# An antibody Fv against a Herbidospora neutral zinc metallopeptidase

The site on this target mixes acidic side chains with aromatic rings, spread over helices and loops. Carboxylates are costly to take out of water unless they find polar partners, while rings offer surfaces for close nonpolar contact. A binder has to accommodate both within a small area.

The target is a neutral zinc metallopeptidase from Herbidospora, possibly a single domain of it: MRSCPEYSTTIEDFLTAQNYLREGAECLDATWTSFFKKAKLPFRKPGMEFISKPTKTRACGNMDGFWGGAYCQDTQGLVVLVDGWMLEYEGTPFLFYVLAHEYGHHVQQRSGIIKAHYKLMPKSTKAAYKWHARLELQADCLSGAFLRSIWASTGRDSHDWQQLLTYIKEDMGDPTHGGGKSRAAWTDRGFKAGSPSVCNTYKAPASQVA

The starting Fv is: VH: EVQLVESGGGLIQPGGSLRLSCVVSGFTLSVHAMSWIRQAPGKGLEWVSVIRPNGKTKYADSVKGRFTISRDSSQNTLYLQMNSLRAEDTAVYYCARRHRRTFAWGQGTLVTVSS VL: DIQMTQSPSPLSASVGDRVTITCQASQDISYYLNWYQQKPGKAPKLLIHDASSLEAGVPSRFSGSGSGTDFTFTISSLQPEDIATYYCQQLGTYPYTFGGGTKVEIK

The two are predicted to dock like this:
Amino acid sequence: MRSCPEYSTTIEDFLTAQNYLREGAECLDATWTSFFKKAKLPFRKPGMEFISKPTKTRACGNMDGFWGGAYCQDTQGLVVLVDGWMLEYEGTPFLFYVLAHEYGHHVQQRSGIIKAHYKLMPKSTKAAYKWHARLELQADCLSGAFLRSIWASTGRDSHDWQQLLTYIKEDMGDPTHGGGKSRAAWTDRGFKAGSPSVCNTYKAPASQVA
Amino acid sequence: EVQLVESGGGLIQPGGSLRLSCVVSGFTLSVHAMSWIRQAPGKGLEWVSVIRPNGKTKYADSVKGRFTISRDSSQNTLYLQMNSLRAEDTAVYYCARRHRRTFAWGQGTLVTVSS
Amino acid sequence: DIQMTQSPSPLSASVGDRVTITCQASQDISYYLNWYQQKPGKAPKLLIHDASSLEAGVPSRFSGSGSGTDFTFTISSLQPEDIATYYCQQLGTYPYTFGGGTKVEIK
Repeated sequence: MRSCPEYSTTIEDFLTAQNYLREGAECLDATWTSFFKKAKLPFRKPGMEFISKPTKTRACGNMDGFWGGAYCQDTQGLVVLVDGWMLEYEGTPFLFYVLAHEYGHHVQQRSGIIKAHYKLMPKSTKAAYKWHARLELQADCLSGAFLRSIWASTGRDSHDWQQLLTYIKEDMGDPTHGGGKSRAAWTDRGFKAGSPSVCNTYKAPASQVA
Repeated sequence: EVQLVESGGGLIQPGGSLRLSCVVSGFTLSVHAMSWIRQAPGKGLEWVSVIRPNGKTKYADSVKGRFTISRDSSQNTLYLQMNSLRAEDTAVYYCARRHRRTFAWGQGTLVTVSS
Repeated sequence: DIQMTQSPSPLSASVGDRVTITCQASQDISYYLNWYQQKPGKAPKLLIHDASSLEAGVPSRFSGSGSGTDFTFTISSLQPEDIATYYCQQLGTYPYTFGGGTKVEIK
């Protein structure tokens, strides 16, 4: 496994954040390439773009209404927007969590999960939102599993992990991604297991994906 | 349920000092960016200061060197220490929690600086 | 600092009128702009975030548009309960500056 970047308190601008995220992306690429090789599945790393304000992107086109990260299945690329509110969380693992979450969608894409997700999507708007939350919570669980694999190498401890979960619980919930409690719980589940094997949000009770 | 309650406002003479408090509930103070925003009577809104999750602070130029933002996470309380007060500091002071690109606001506390 | 120029200030209109308020930023702020409604004695209430995204529970007669430096807030049919002062705020960079406000009154 490639050594992942140590978390730095000097991530105060876009350039330093971009460099940090590029190094994190190399860790994500190495980890998931190895996982897919062991599973005997083909894998191609995603395209990646880091932007400082909404702009036209190669992977996702125009990013109007964008708030953090996006994954675009038609290009198999991800975009992370690092703007003023994202930089508020300098000194925390939040930026790495955002990247790992979007990378989780690429894992879902490469494993055939996104194709199955849309094939089985309910027709009603309300049921479709609840169904979509299962995809997003699985990406959270996958991000947790990855973060476990690198946590010690970043110099972080269990207090740092609880801080991240607290932020996710309190601020990251919405109708299409699941409630903040669910997001934190699935992220923690992946982290504690250190494995994607616990991330089947499609078989979880509705109360766990609400 | 997120609540932010400001207190500590009052009447003070120019050159005086005052400390505002904002007691929060329904969230963990230290994991959010917290701001003070003020509004002079009959005037518009002015951002004053922020304390970020990593503890770093920023100030509007109009208050730099006179105001200090701080927090006590064990008491879930945000503070604004205001020194060398001037008449133009007269305002309702709001405490606000950042939620991505939006804010949750308290009700405000009035500070009046007058001789 | 990014200056936010808001107009008109004030505005008088009749119930049922279409009301338009503009906000101009001194620098490109993309769509990082919020609109607030404030009634006397109350804290500001967020109506629109990210220039055009309506907050939950806000009536559909409220809308916002624009990007870059020029932004517009619209009430499609003014109601008596919409009498308030409206503010824009940029969230592109500190300090998160506000427009001067527009007081909307019934004529």

Nothing here comes from experiment, and every structure and binding effect is a computed prediction. HC and LC mark the binder's heavy and light chains, and residues without either label belong to the target. Numbering runs sequentially along each chain and follows no antibody scheme. Each trial is compared with the template, the best design up to that point.

## Trial 1: HC V31->Y

With HC V31->Y, predicted affinity falls sharply. In the template, this CDR-H1 valine nestles against Q163, T166 and Y167 on a target helix. The tyrosine still meets Q163 and T166 but loses Y167, and nearby HC T28 comes away from T166. The ring is probably too large for the space and keeps the loop from lying close to the helix. The starting design remains the template.

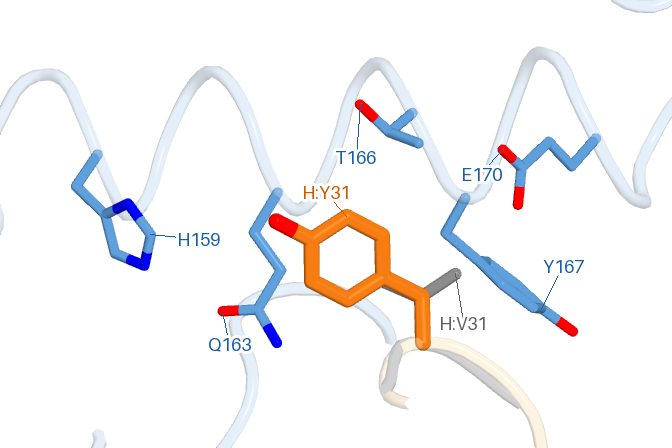
HC V31->Y beside target Q163, T166 and Y167, with the old side chain in gray, the new one in orange and target residues in blue. Only one of the repeated predictions is pictured each time, with dashes for its possible hydrogen bonds; the text follows the consensus of the predictions, so the two can differ.

## Trial 2: HC V31->W

HC V31->W is also expected to hurt badly. The model cannot place this variant reliably, so there are no trustworthy contacts to compare with those of valine at Q163, T166 and Y167. Taken with the tyrosine, the result suggests that this position has little room for a large aromatic group. The valine stays.

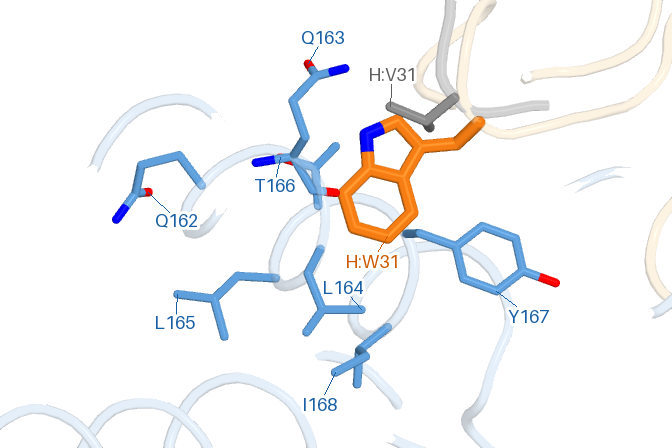
HC V31->W, laid onto the template's pose, with the target segment from Q162 to I168.

## Trial 3: LC G92->D

Predicted affinity rises with LC G92->D. The CDR-L3 glycine has no lasting contact with the target, whereas the aspartate forms a salt bridge with K53, a basic loop residue at this largely acidic site. LC D28 gives up its own bridge to K53 and hydrogen bonds to that residue's backbone instead.

Further off, HC V31 gains a backbone hydrogen bond to Y89 and HC R98 settles against E88, while the HC R97 bridge to D171 and the LC Y32 hydrogen bond to D83 disappear. A better-placed negative charge near K53 is a plausible cause of the gain, although these other shifts may contribute. LC D92 enters the template.

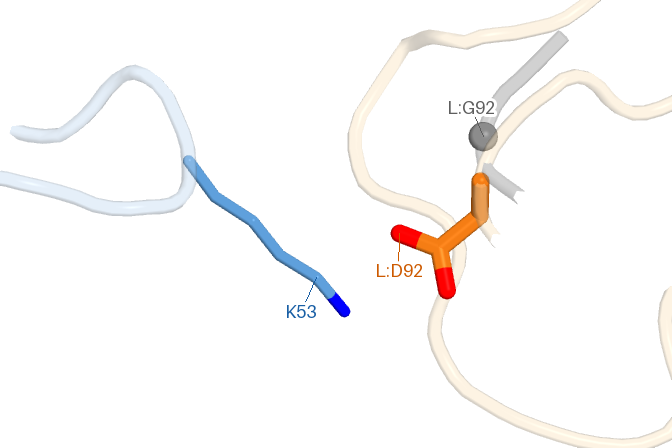
LC G92->D with target K53.

## Trial 4: HC H32->Y

HC H32->Y leaves predicted affinity about level. The CDR-H1 histidine hydrogen bonds to E170, and the tyrosine bonds to the backbone of the same residue. HC T28 and HC V31 pick up contact with E170, and HC R100 gains a salt bridge to D171. Against that, HC R98 loses its close fit with E88, as does HC H99 with D171. The exchanges appear to cancel, and the histidine is kept.

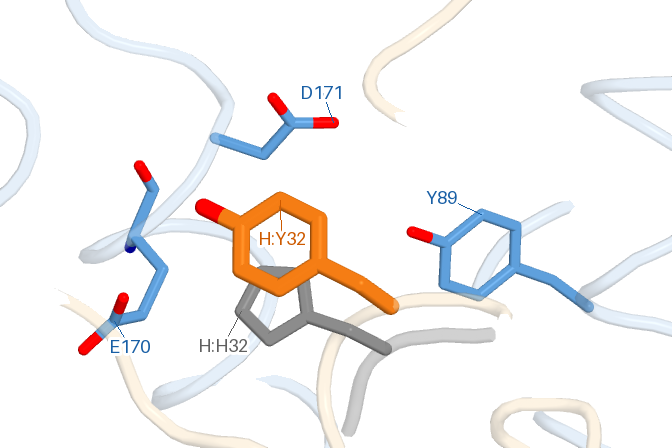
HC H32->Y with target Y89, E170 and D171.

## Trial 5: HC S30->N

The modelled effect of HC S30->N is negligible. Serine and asparagine both only graze Q163 from CDR-H1. Swapping one small polar group for another at such a loose contact presumably gives the target little to distinguish, and the template is unchanged.

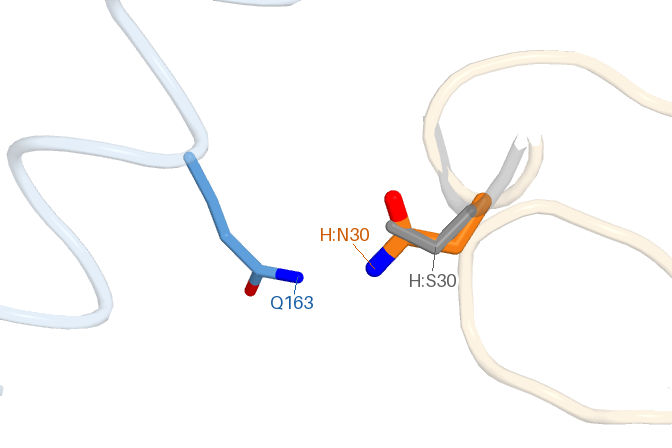
HC S30->N with target Q163.

## Trial 6: HC H99->R

HC H99->R is expected to help. The CDR-H3 histidine rests against D171 and hydrogen bonds to it, while the arginine only brushes that residue. Elsewhere, HC S30 gains a hydrogen bond to Q163, LC Y32 recovers its bond to D83, and HC V31 loses its backbone bond to Y89.

The contacts at the replaced position do not explain the gain. One possibility is electrostatic: histidine is mostly uncharged at neutral pH, whereas arginine carries a full positive charge that E170 and D171 could attract without direct pairing. The template takes on HC R99.

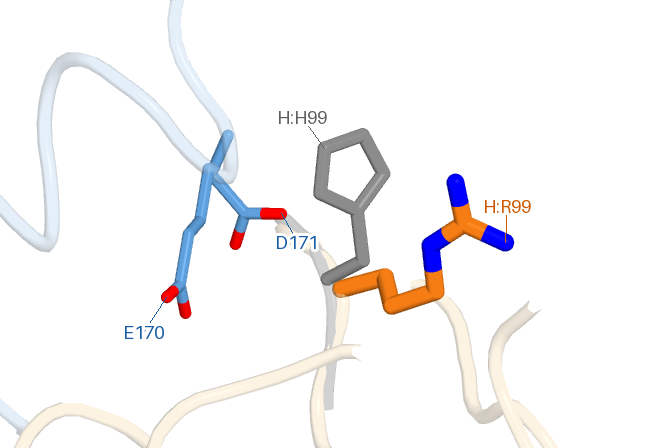
HC H99->R with target E170 and D171.

## Trial 7: LC Y31->I

Predicted affinity hardly moves with LC Y31->I. The CDR-L1 tyrosine lies against P54 and D64 and hydrogen bonds to the G65 backbone. Isoleucine retains only the P54 contact, and LC Y32 loses its hydrogen bond to D83. Since these losses cost so little, nonpolar contact with the proline may be the main service this position provides. The tyrosine is retained.

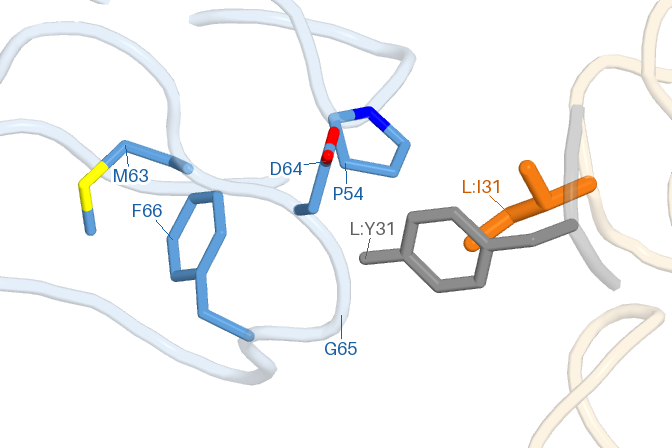
LC Y31->I with target P54, D64 and G65.

## Trial 8: HC R52->K

HC R52->K is predicted to be roughly neutral. From CDR-H2, the arginine lies along E88 and forms salt bridges with both E88 and E90. Lysine, with a more compact charged group, bridges only to E90. Keeping a positive charge beside these glutamates seems to be enough, but lysine brings no advantage and the arginine stays.

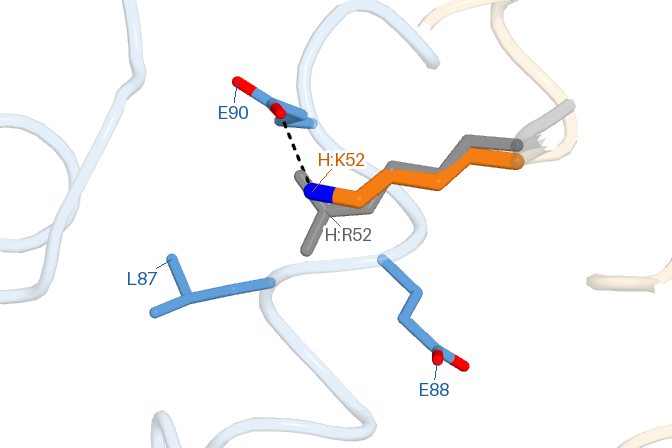
HC R52->K with target L87, E88 and E90.

## Trial 9: LC Y32->K

LC Y32->K brings a steep fall in predicted affinity. This CDR-L1 tyrosine fits against P54 and D83 and hydrogen bonds to D83. The lysine merely skims S52, D83 and G84, forming no salt bridge despite the nearby acid. HC S30 loses its bond to Q163, HC R52 its bridge to E90, and HC R101 its bond to the F66 backbone. A new HC R101 contact with F66 and a restored bridge from LC D28 to K53 do not compensate.

The hydrogen bond to D83 also disappears in trial 7, with little effect, so the ring's fit is the likelier loss that matters. The template keeps its tyrosine.

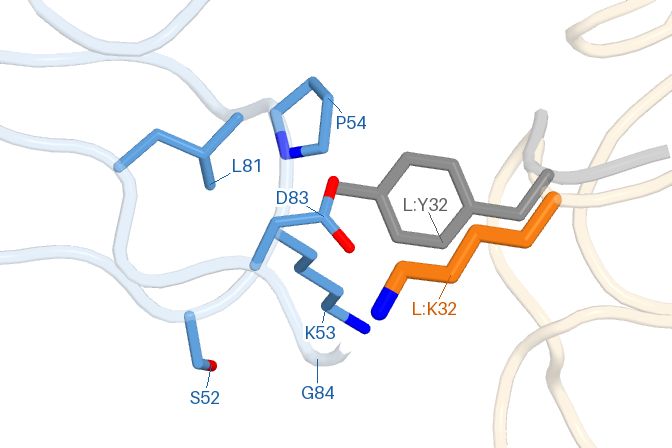
LC Y32->K with target S52, P54, D83 and G84.

## Trial 10: HC N54->G / HC R99->K

Together, HC N54->G / HC R99->K raise predicted affinity. The CDR-H2 asparagine sits against E90 and hydrogen bonds to its backbone, while glycine has only faint contact with E90 and T92. HC K99, like the arginine before it, stays at the fringe of D171. HC R52 gains close contact with E90, and HC R101 loses its bond to the F66 backbone.

Glycine may ease the loop's turn and let HC R52 approach E90, while lysine preserves the charge in CDR-H3. Neither replacement is tested alone, so the credit cannot be divided. Both are carried into the template.

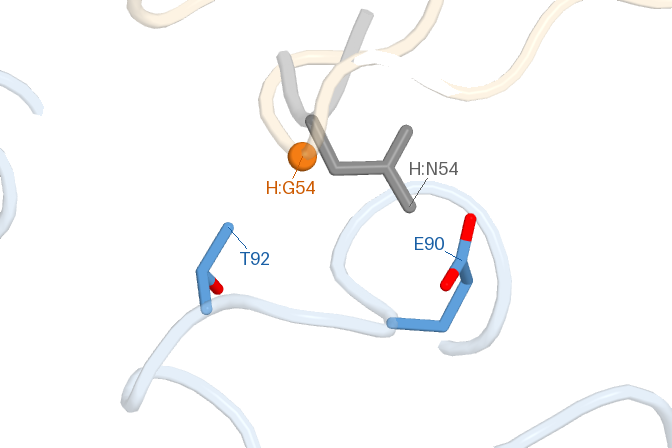
HC N54->G with target E90 and T92.

## Trial 11: HC R100->K

Little changes in predicted affinity with HC R100->K. The CDR-H3 arginine lies against W67 and W85 and hydrogen bonds to the D171 backbone. Lysine keeps the tryptophan contacts without that bond, and LC S30 gains contact with K53. Both side chains offer a long aliphatic stem and a cation, which suit indole rings and may explain the tie. The template retains arginine.

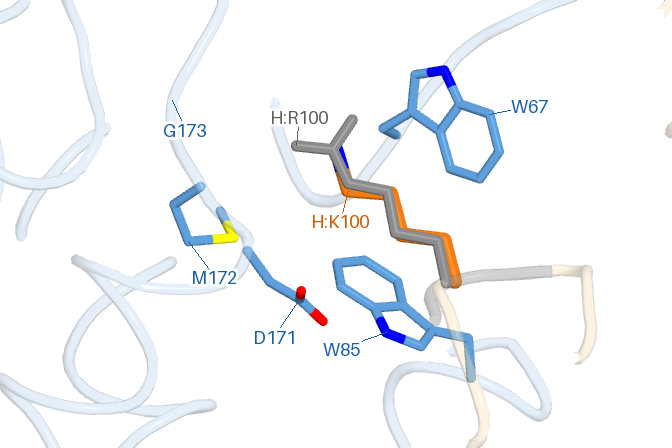
HC R100->K with target W67, W85 and D171.

## Trial 12: HC R98->L / LC Y31->F

The pair HC R98->L / LC Y31->F is expected to hurt. In CDR-H3, the arginine contacts W85 and E88 and forms a salt bridge with E88, whereas leucine only rests against the glutamate. LC F31 keeps P54 but loses D64 and the bond to G65. HC H32 loses Y167 and its bond to D171, and HC R97 loses the bridge to D171 that it has in this template. Hydrogen bonds appear from HC K99 to the E170 backbone and from LC Y96 to E88.

LC I31 sheds the same contacts as LC F31 with little effect, so suspicion falls on the leucine, which puts a nonpolar group against a carboxylate. The trial does not isolate it, however. Neither replacement is kept.

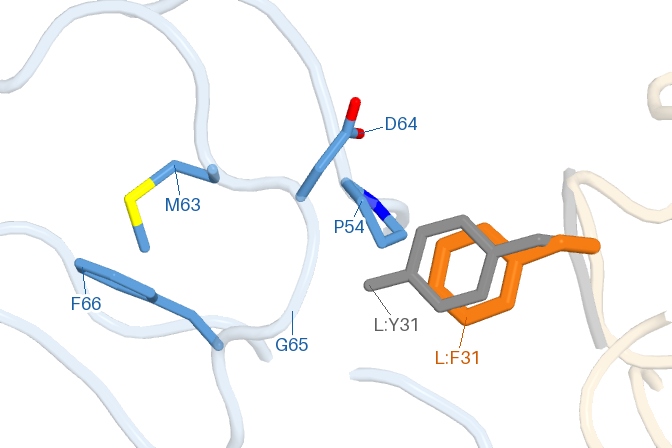
LC Y31->F with target P54, D64 and G65.

## Trial 13: HC F27->H

HC F27->H makes no clear difference to predicted affinity. The CDR-H1 phenylalanine is only marginally in contact with E170, and histidine sits more closely against it. HC R101 regains its bond to the F66 backbone, while HC H32 loses its bond to D171. These small changes seem to balance, and the template stands.

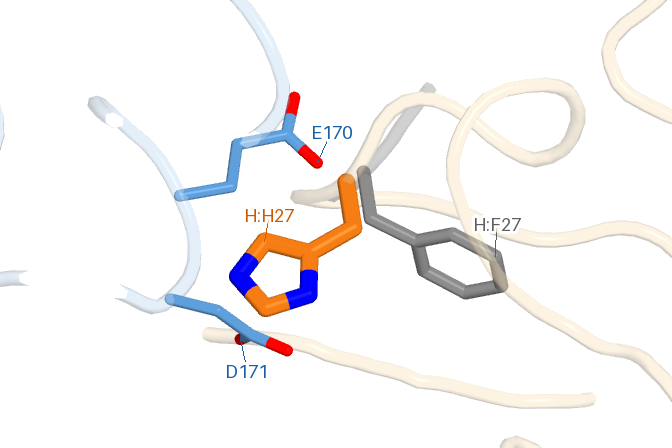
HC F27->H with target E170 and D171.

## Trial 14: HC P53->Y / LC S30->R

Predicted affinity falls a long way with HC P53->Y / LC S30->R. The CDR-H2 proline rests against Y89, and the tyrosine extends that contact to T92 and Q163. In CDR-L1, the serine lightly touches P54, while the arginine finds no stable partner. LC Y96 gains a hydrogen bond to E88, but HC S30 loses its bond to Q163, HC H32 its bond to D171, and HC R52 its bridge to E88.

The tyrosine may crowd the interface or remove useful loop rigidity, and the arginine may be repelled by K53. The two effects cannot be separated here, and both replacements are dropped.

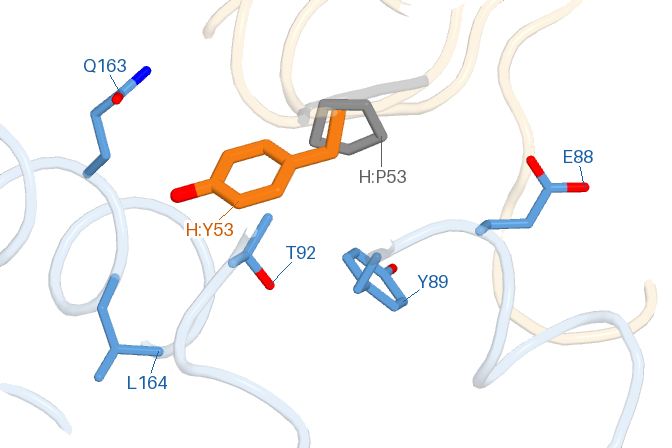
HC P53->Y with target Y89, T92 and Q163.

## The resulting design

The best design is the template from trial 10, which differs from the start by HC N54->G / HC H99->K / LC G92->D. Its predicted affinity is far higher than that of the start, and its interface is modelled with confidence. None of the replaced residues is among its firm contacts, not even LC D92, so their benefit may be indirect.

The final sequence is: VH: EVQLVESGGGLIQPGGSLRLSCVVSGFTLSVHAMSWIRQAPGKGLEWVSVIRPGGKTKYADSVKGRFTISRDSSQNTLYLQMNSLRAEDTAVYYCARRKRRTFAWGQGTLVTVSS VL: DIQMTQSPSPLSASVGDRVTITCQASQDISYYLNWYQQKPGKAPKLLIHDASSLEAGVPSRFSGSGSGTDFTFTISSLQPEDIATYYCQQLDTYPYTFGGGTKVEIK

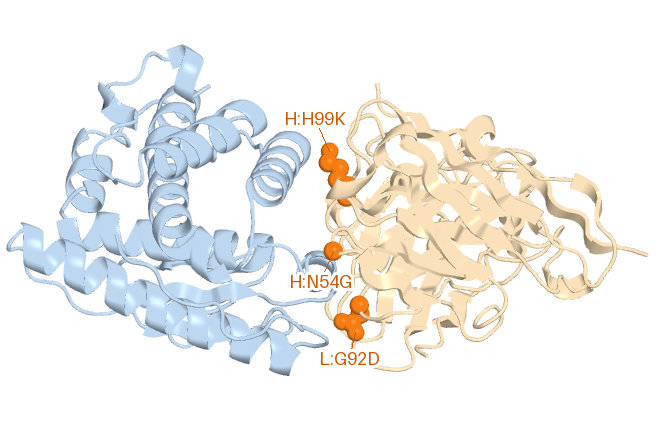
The whole final complex, with the target in pale blue, the binder in pale orange and the side chains that differ from the start as orange spheres.

## What this target wants from a binder

The predictions favor a positively charged heavy chain facing the target's acids. HC R52, HC K56 and HC R98 serve E88 and E90, HC R97 pairs with D171, and HC R101 pairs with D83. HC R100 lays a long cationic side chain against W67 and W85. Lysine does about as well as arginine at HC positions 52 and 100, and the better designs carry one or the other at HC position 99. Glycine at HC position 54 is favored in combination with HC K99. Near K53 the charge preference reverses, with aspartate preferred to glycine at LC position 92.

Shape matters alongside charge. The models favor a compact valine at HC position 31 against the Q163 to Y167 helix, with HC T28 and HC H32 hydrogen bonding to E170. They also favor tyrosine at LC position 32 against P54 and D83, while LC position 31 accepts either tyrosine or isoleucine beside P54.

The clearest things to avoid are large aromatics at HC position 31 and lysine in place of LC Y32. On weaker evidence from paired replacements, the predictions also favor keeping the charge of HC R98, the proline at HC position 53 and the small serine at LC position 30.